The target is 50S ribosomal protein L7ae.

Target sequence: MKNNEEKIYSFLGLAMRAGKIVSGDDSTLLELRRGNIKLVIIADDASDNTKKLFKDKSSFRNIPYVNFSTKLQLGLSLGKAPRAVLGIKDQGFSDKIMELINSMNK

Starting minibinder: MRLTPEEQRRTRAALARYVRRFIRVLRSGEGREEREYLKGKIDALIEIIALFLPERAREYRRGIREEEERAAQ

The predicted pose of the binder on its target:
Amino acid sequence: MKNNEEKIYSFLGLAMRAGKIVSGDDSTLLELRRGNIKLVIIADDASDNTKKLFKDKSSFRNIPYVNFSTKLQLGLSLGKAPRAVLGIKDQGFSDKIMELINSMNK
Amino acid sequence: MRLTPEEQRRTRAALARYVRRFIRVLRSGEGREEREYLKGKIDALIEIIALFLPERAREYRRGIREEEERAAQ
Repeated sequence: MKNNEEKIYSFLGLAMRAGKIVSGDDSTLLELRRGNIKLVIIADDASDNTKKLFKDKSSFRNIPYVNFSTKLQLGLSLGKAPRAVLGIKDQGFSDKIMELINSMNK
Repeated sequence: MRLTPEEQRRTRAALARYVRRFIRVLRSGEGREEREYLKGKIDALIEIIALFLPERAREYRRGIREEEERAAQ
């Protein structure tokens, strides 16, 4: 049986193939400033500086953010090097990912 | 040695699956035999990646060590 965490990684892979994800601190910050980000995902093992930066920038713009997973797992789900931060550029993918993450926290 | 792009994608996909299982076993604190089995699979796949993307392999090895250290705390 596939749990919600595995569903999230599958959706991340799908969103990446659809061109709806940016990853990495600089690229995500750029797209966040441009207003193209619907959800910010921050790895649980990201540095305190990275967590604070993206929390502050997302809050200023009223963009939701969540802590989820690790840098290694996030990078692997996208076929990339470990990534501390992702930006989801599509509302539909954002809503689904948030639903799955929120159900895990209960 | 050189892998096709499809073979590279399959290798990375397999690595991702073994890493997810490995981290789950690490968090449980049990299943030493399964942990060692998964670590062996991960090491072998990373060695394959090292043949064509050595820096990426080093990044993955570092990531695995970080996961092990976090689980030990």

All structures and binding effects here are computer predictions, not measurements.

## Step 1: p.Arg20Met

The binder's Arg20, in helix 1, rests against target Tyr9. Relative to the starting design, p.Arg20Met is predicted to strongly favor complex formation. Met20 keeps Tyr9 and adds target Gln73, so a flexible, uncharged chain probably suits this patch better than a charged one. This design becomes the reference.

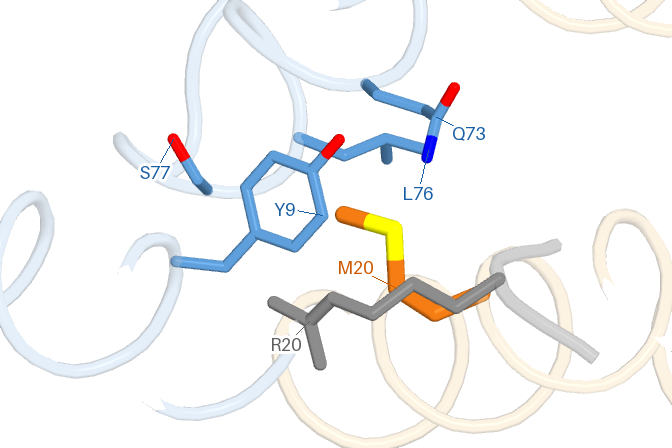
The p.Arg20Met swap, with the old side chain gray, the new one orange, and target Tyr9, Gln73, Leu76 and Ser77 blue. Only one of the repeated predictions is pictured each time, with dashes for its possible hydrogen bonds; the text goes by what most predictions agree on, which may be fewer bonds.

## Step 2: p.Arg12Leu and p.Glu66Gly

Arg12 in helix 1 grazes target Gly79, while Glu66 in helix 3 sits near the similarly charged target Asp45. The two swaps leave the modelled hold looser than the reference's, and both are dropped. Leu12 still grazes Gly79, and Gly66 has no lasting contact. Glycine may cost more in helix stability than it saves in repulsion, though neither swap is isolated.

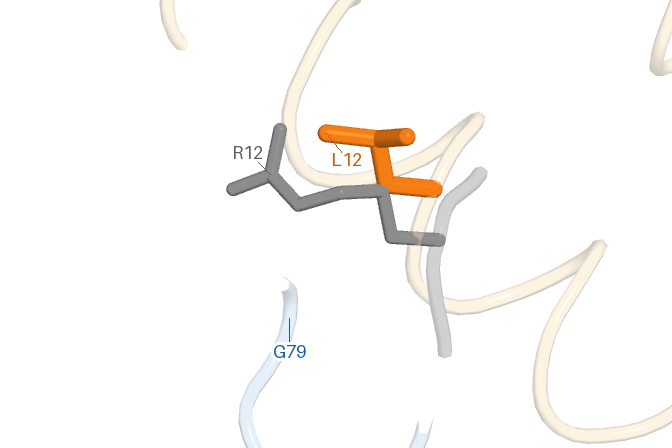
The p.Arg12Leu swap beside target Gly79.

## Step 3: p.Arg27Phe and p.Arg56Glu

Arg27 in helix 1 forms a salt bridge with target Glu5 and a hydrogen bond with target Gln73. Arg56 in helix 3 lies against target Lys80 and Ala81. After these swaps, the binder is expected to bind far more loosely, so the reference stands.

Phe27 finds no steady partner, and Glu56 keeps only Ala81. The binder shifts, gaining a salt bridge from its Glu59 to target Lys71, but its Leu15 and Ala16 leave target Leu76 and its Met20 trades target Tyr9 for Leu76. Unseating helix 1 plausibly explains the loss.

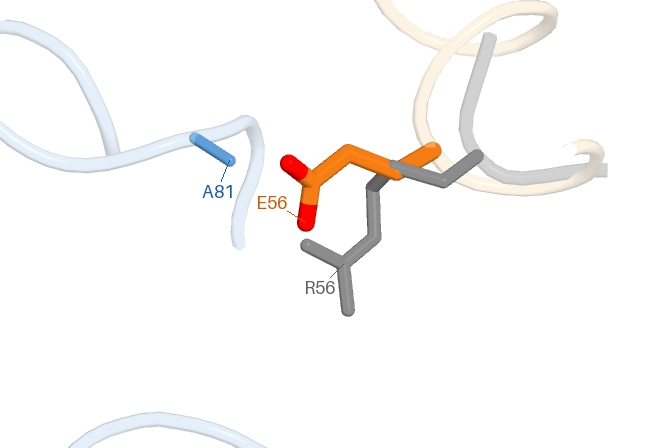
The p.Arg56Glu swap near target Ala81, with the old binder overlaid on the new pose.

## Step 4: p.Gly63Phe

Gly63 in helix 3 just brushes target Leu72. Compared with the reference, p.Gly63Phe is computed to strongly disfavor complex formation and is discarded. The binder can no longer be placed reliably, so there are no new contacts to read. Perhaps a ring has no room where the helix passes the target.

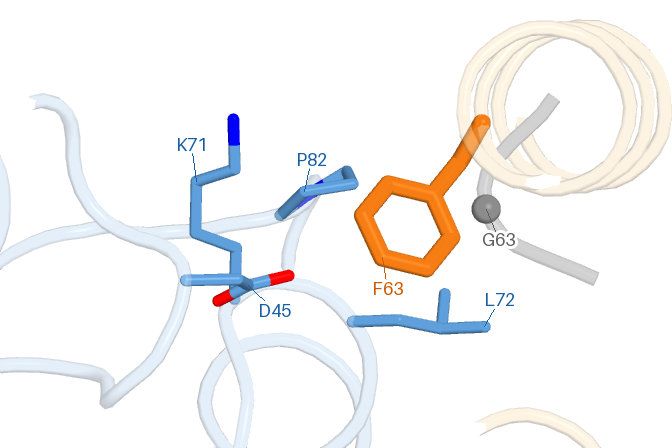
The p.Gly63Phe swap with target Asp45, Lys71, Leu72 and Pro82.

## Step 5: p.Arg56Glu and p.Glu66Asn

Binder Arg56 leans on target Lys80 and Ala81, and binder Glu66 neighbors target Asp45. Swapping both loosens the predicted hold, and neither is kept. Glu56 again loses Lys80, Asn66 only skims Asp45, and binder Arg70 loses its salt bridge to Asp45. These losses may outweigh some added packing elsewhere.

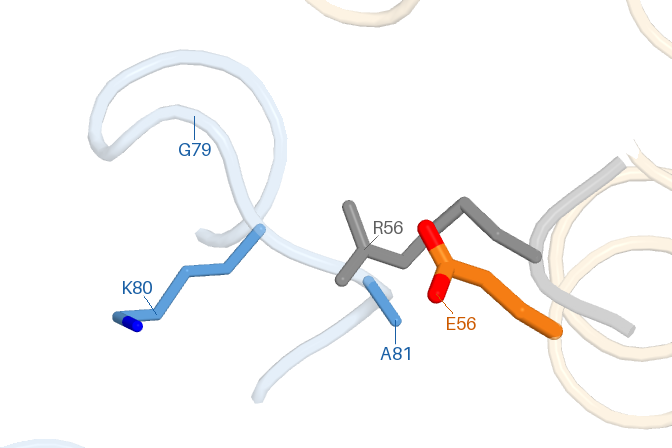
The p.Arg56Glu swap with target Gly79, Lys80 and Ala81.

## Step 6: p.Glu59Gln

Glu59 in helix 3 sits against target Pro82. After p.Glu59Gln, the binder is predicted to bind about as before, and the reference stays. Gln59 makes the same contact, which suggests that the charge matters little here.

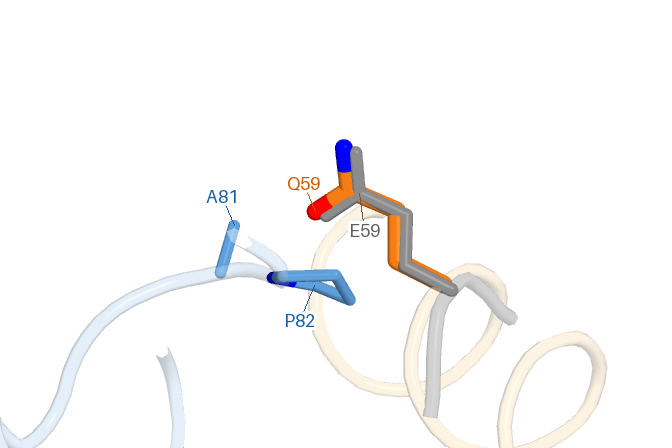
The p.Glu59Gln swap beside target Ala81 and Pro82.

## Step 7: p.Arg12Leu and p.Met20Arg

Binder Arg12 lightly touches target Gly79, and binder Met20 contacts target Tyr9 and Gln73. Relative to the reference, this pair is predicted to disfavor complex formation and is set aside. Leu12 skims target Leu76 and Gly79, while Arg20 meets target Glu6 and Tyr9 but loses Gln73. Undoing step 1 is the likely cost.

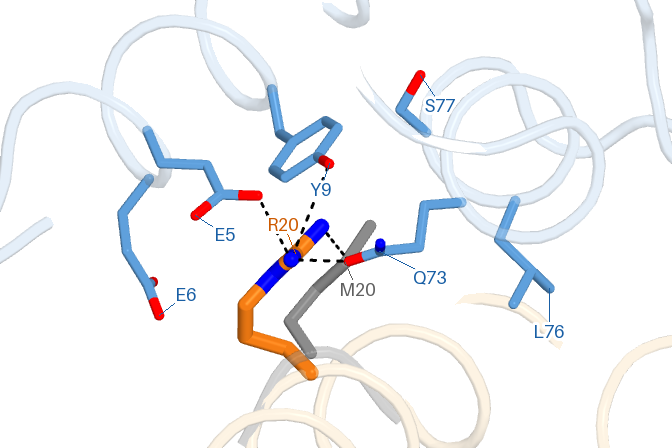
The p.Met20Arg swap among target Glu5, Glu6, Tyr9, Gln73, Leu76 and Ser77.

## Step 8: p.Leu15Phe and p.Arg27Gln

In helix 1, Leu15 rests on target Leu76, and Arg27 bonds with target Glu5 and Gln73. Together the swaps leave the computed hold tighter than the reference's.

Phe15 stays on Leu76, while Gln27 gives up the salt bridge and only brushes Gln73. Binder Met20 now reaches Leu76 too, and binder Tyr60 reaches target Leu72. Fuller hydrophobic packing may more than repay the lost polar bonds, although neither swap can be credited alone. Both carry forward in the new reference.

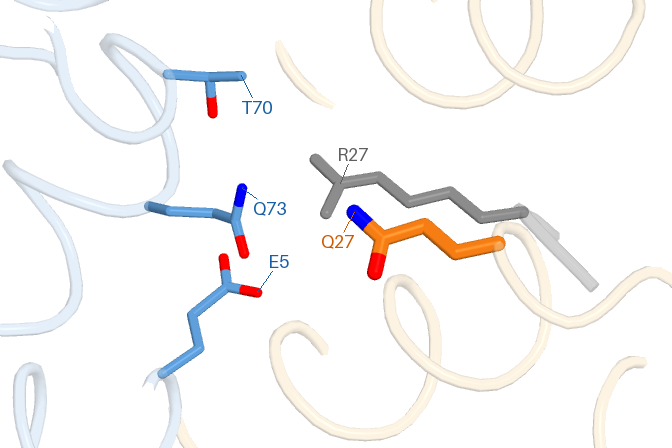
The p.Arg27Gln swap with target Glu5, Thr70 and Gln73.

## Step 9: p.Glu59Ser and p.Glu67Gln

In helix 3, Glu59 contacts target Pro82, and Glu67 lies against target Thr70 and hydrogen-bonds to it. After both swaps, the binder is expected to bind much more loosely, so neither is retained.

Ser59 hardly reaches Pro82. Gln67 still touches Thr70 but moves its hydrogen bond to target Asp45, which loses its salt bridge with binder Arg70. Binder Met20 also leaves target Gln73 and Leu76. Despite some new contacts, the rearrangement seems to cost both helices.

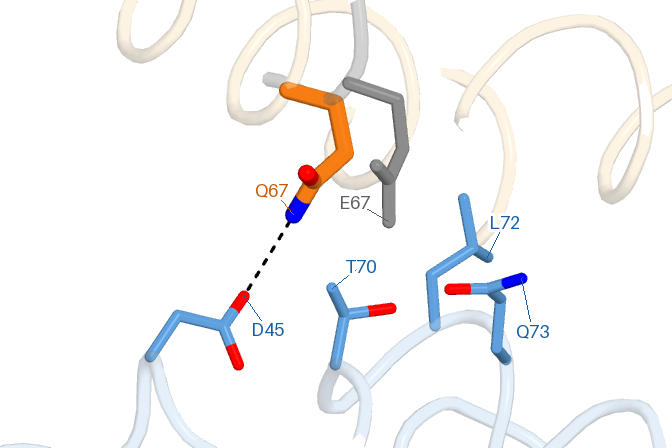
The p.Glu67Gln swap with target Asp45, Thr70, Leu72 and Gln73.

## Step 10: p.Glu30Lys

Glu30 lies in a binder loop with no persistent target contact. In the prediction, p.Glu30Lys leaves complex formation essentially unaffected, and the reference is unchanged. Lys30 has no partner either, so the site is probably too distant for a charge reversal to matter.

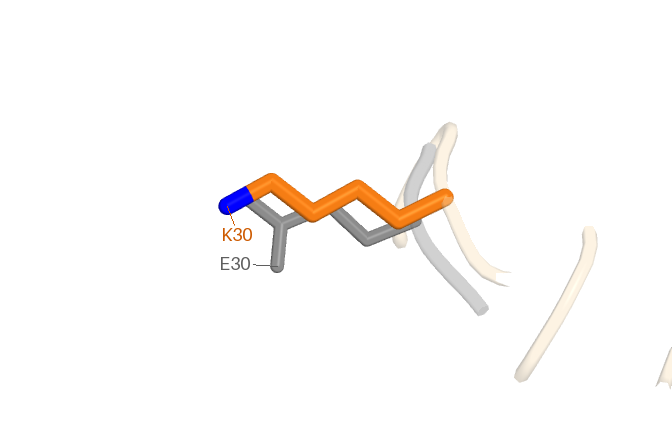
The p.Glu30Lys swap, with no target residue near enough to draw.

## Step 11: p.Glu59Gln

Binder Glu59 still meets target Pro82 in the current reference. On this background, p.Glu59Gln leaves the modelled hold about as it was and is not adopted. Gln59 preserves the contact, again suggesting that reach counts for more than charge.

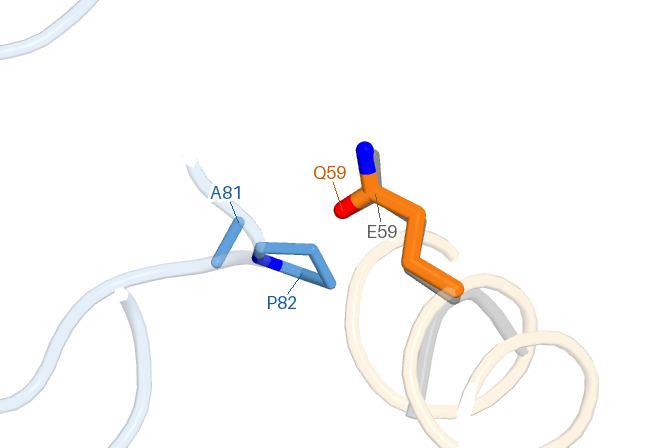
The p.Glu59Gln swap next to target Ala81 and Pro82.

## Step 12: p.Met20Arg

Binder Met20 now spans target Tyr9, Gln73 and Leu76. After p.Met20Arg alone, predicted binding is far looser, so methionine stays. Arg20 keeps Tyr9 and hydrogen-bonds to the Gln73 backbone, but that apparently cannot replace the packing against Gln73 and Leu76.

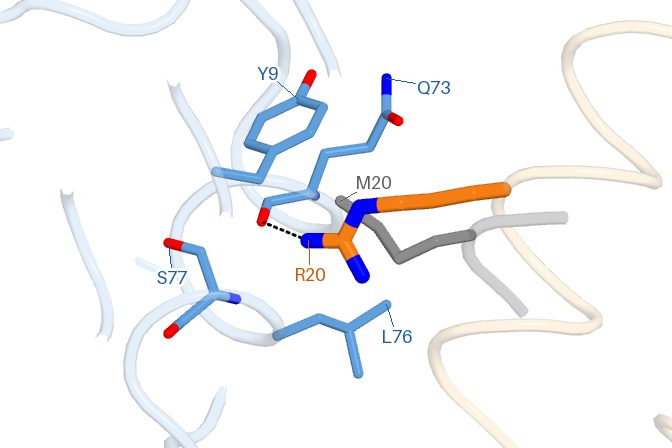
The p.Met20Arg swap with target Tyr9, Gln73, Leu76 and Ser77.

## Step 13: p.Phe15Tyr and p.Ile23Asp

In helix 1, Phe15 contacts target Leu76 and Ile23 contacts target Gln73. Against the reference, these swaps are computed to heavily disfavor complex formation and are rejected.

The binder adopts a different pose. Its Tyr15 hydrogen-bonds to the backbone of target Phe60, and its Asp23 touches target Arg33 and forms a salt bridge with target Arg61. Adding polarity to a greasy face may spoil the original fit, though each swap's share is unknown.

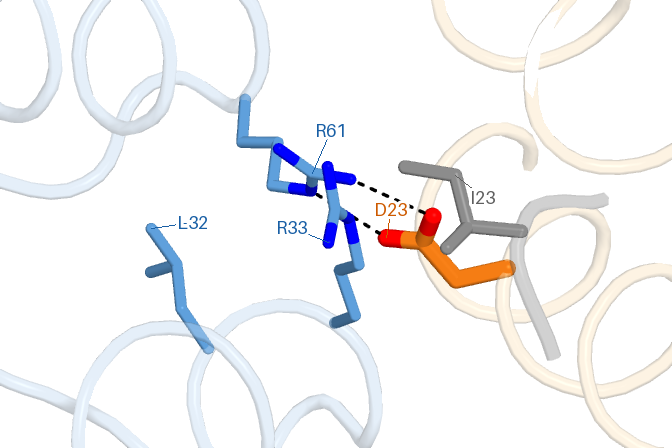
The p.Ile23Asp swap with target Leu32, Arg33 and Arg61, with the old binder overlaid on the new pose.

## Step 14: p.Glu67Val

Binder Glu67 touches and hydrogen-bonds to target Thr70. The valine swap leaves the predicted hold looser, and the reference keeps glutamate. Val67 contacts target Leu72 instead. New contacts appear, including a salt bridge from binder Glu66 to target Lys71, but binder Glu59 leaves target Pro82 and binder Arg70 loses its bridge to target Asp45. As step 9 also hints, the Thr70 bond may keep helix 3 aligned.

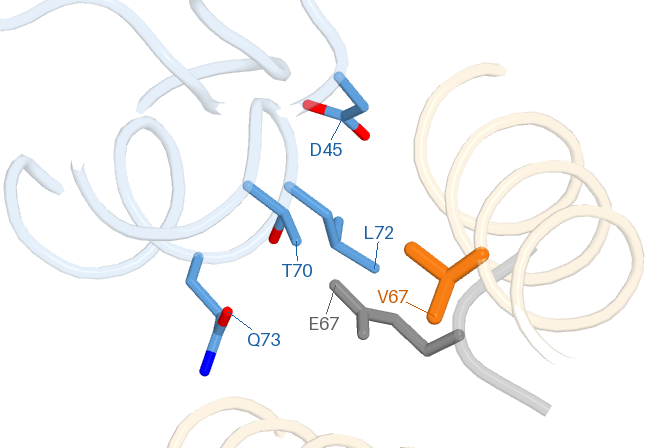
The p.Glu67Val swap with target Asp45, Thr70, Leu72 and Gln73.

## Step 15: p.Val19Ala and p.Met20Arg

In helix 1, Val19 rests on target Leu76, and Met20 covers target Tyr9, Gln73 and Leu76. With both swapped, the binder is expected to bind far more loosely, and the reference stands. Ala19 scarcely reaches Leu76, and Arg20 retains only Tyr9. Lost packing is the likely cause, but p.Met20Arg is already very costly alone, so alanine's part is unclear.

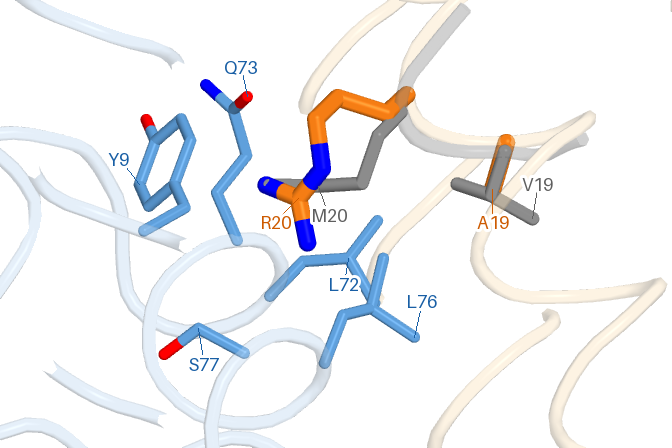
The p.Met20Arg and p.Val19Ala swaps with target Tyr9, Leu72, Gln73, Leu76 and Ser77.

## Step 16: p.Arg24Met

Arg24 in helix 1 forms a salt bridge with target Glu6. Relative to the reference, p.Arg24Met is predicted to disfavor complex formation and is not kept. Met24 still touches Glu6 but cannot pair with its charge, which probably explains why the swap that helps at position 20 hurts one turn away.

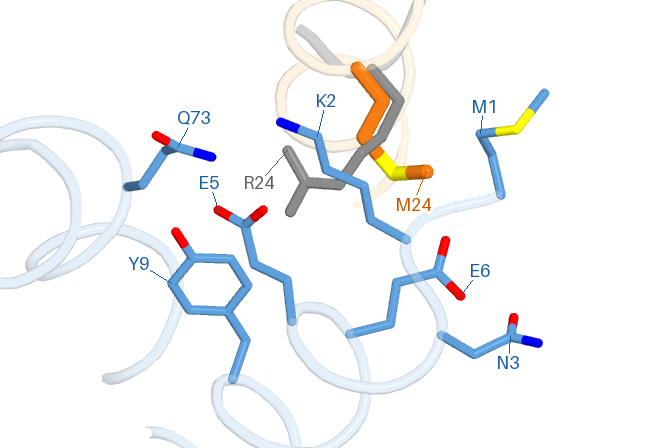
The p.Arg24Met swap with target residues including Glu5, Glu6, Tyr9 and Gln73.

## What the predictions favor

The best design comes from step 8 and carries p.Leu15Phe, p.Met20Arg and p.Arg27Gln. It is predicted to bind far better than the start, with a confidently modelled interface.

Final sequence: MRLTPEEQRRTRAAFARYVMRFIRVLQSGEGREEREYLKGKIDALIEIIALFLPERAREYRRGIREEEERAAQ

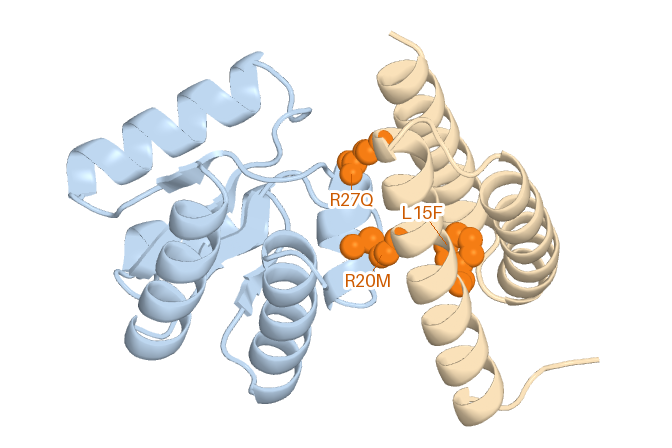
The final complex, with the target pale blue, the binder pale orange, and side chains that differ from the start as orange spheres.

On helix 1, the predictions favor a nonpolar face. Binder Phe15, Ala16, Val19 and Met20 gather around target Leu76, with binder Ile23 against target Gln73. Methionine at position 20 is the best-supported choice. Position 24 prefers a positive charge opposite target Glu6, whereas the salt bridge at position 27 can be spared, at least alongside Phe15.

On helix 3, the favored design keeps Arg56 against target Lys80 and Ala81, Glu67 bonded to target Thr70, Arg70 paired with target Asp45, and the aromatic Tyr60 across target Leu72, Leu76, Ala81 and Pro82. Tyr60 and Arg70 are never swapped, so their roles rest on contacts alone. Position 59 accepts glutamate or glutamine.

The predictions argue against arginine at binder position 20, a bulky ring at 63, valine at 67, and making 15 and 23 polar together. Removing the apparent repulsion at binder Glu66 brings no predicted gain in either combination tried.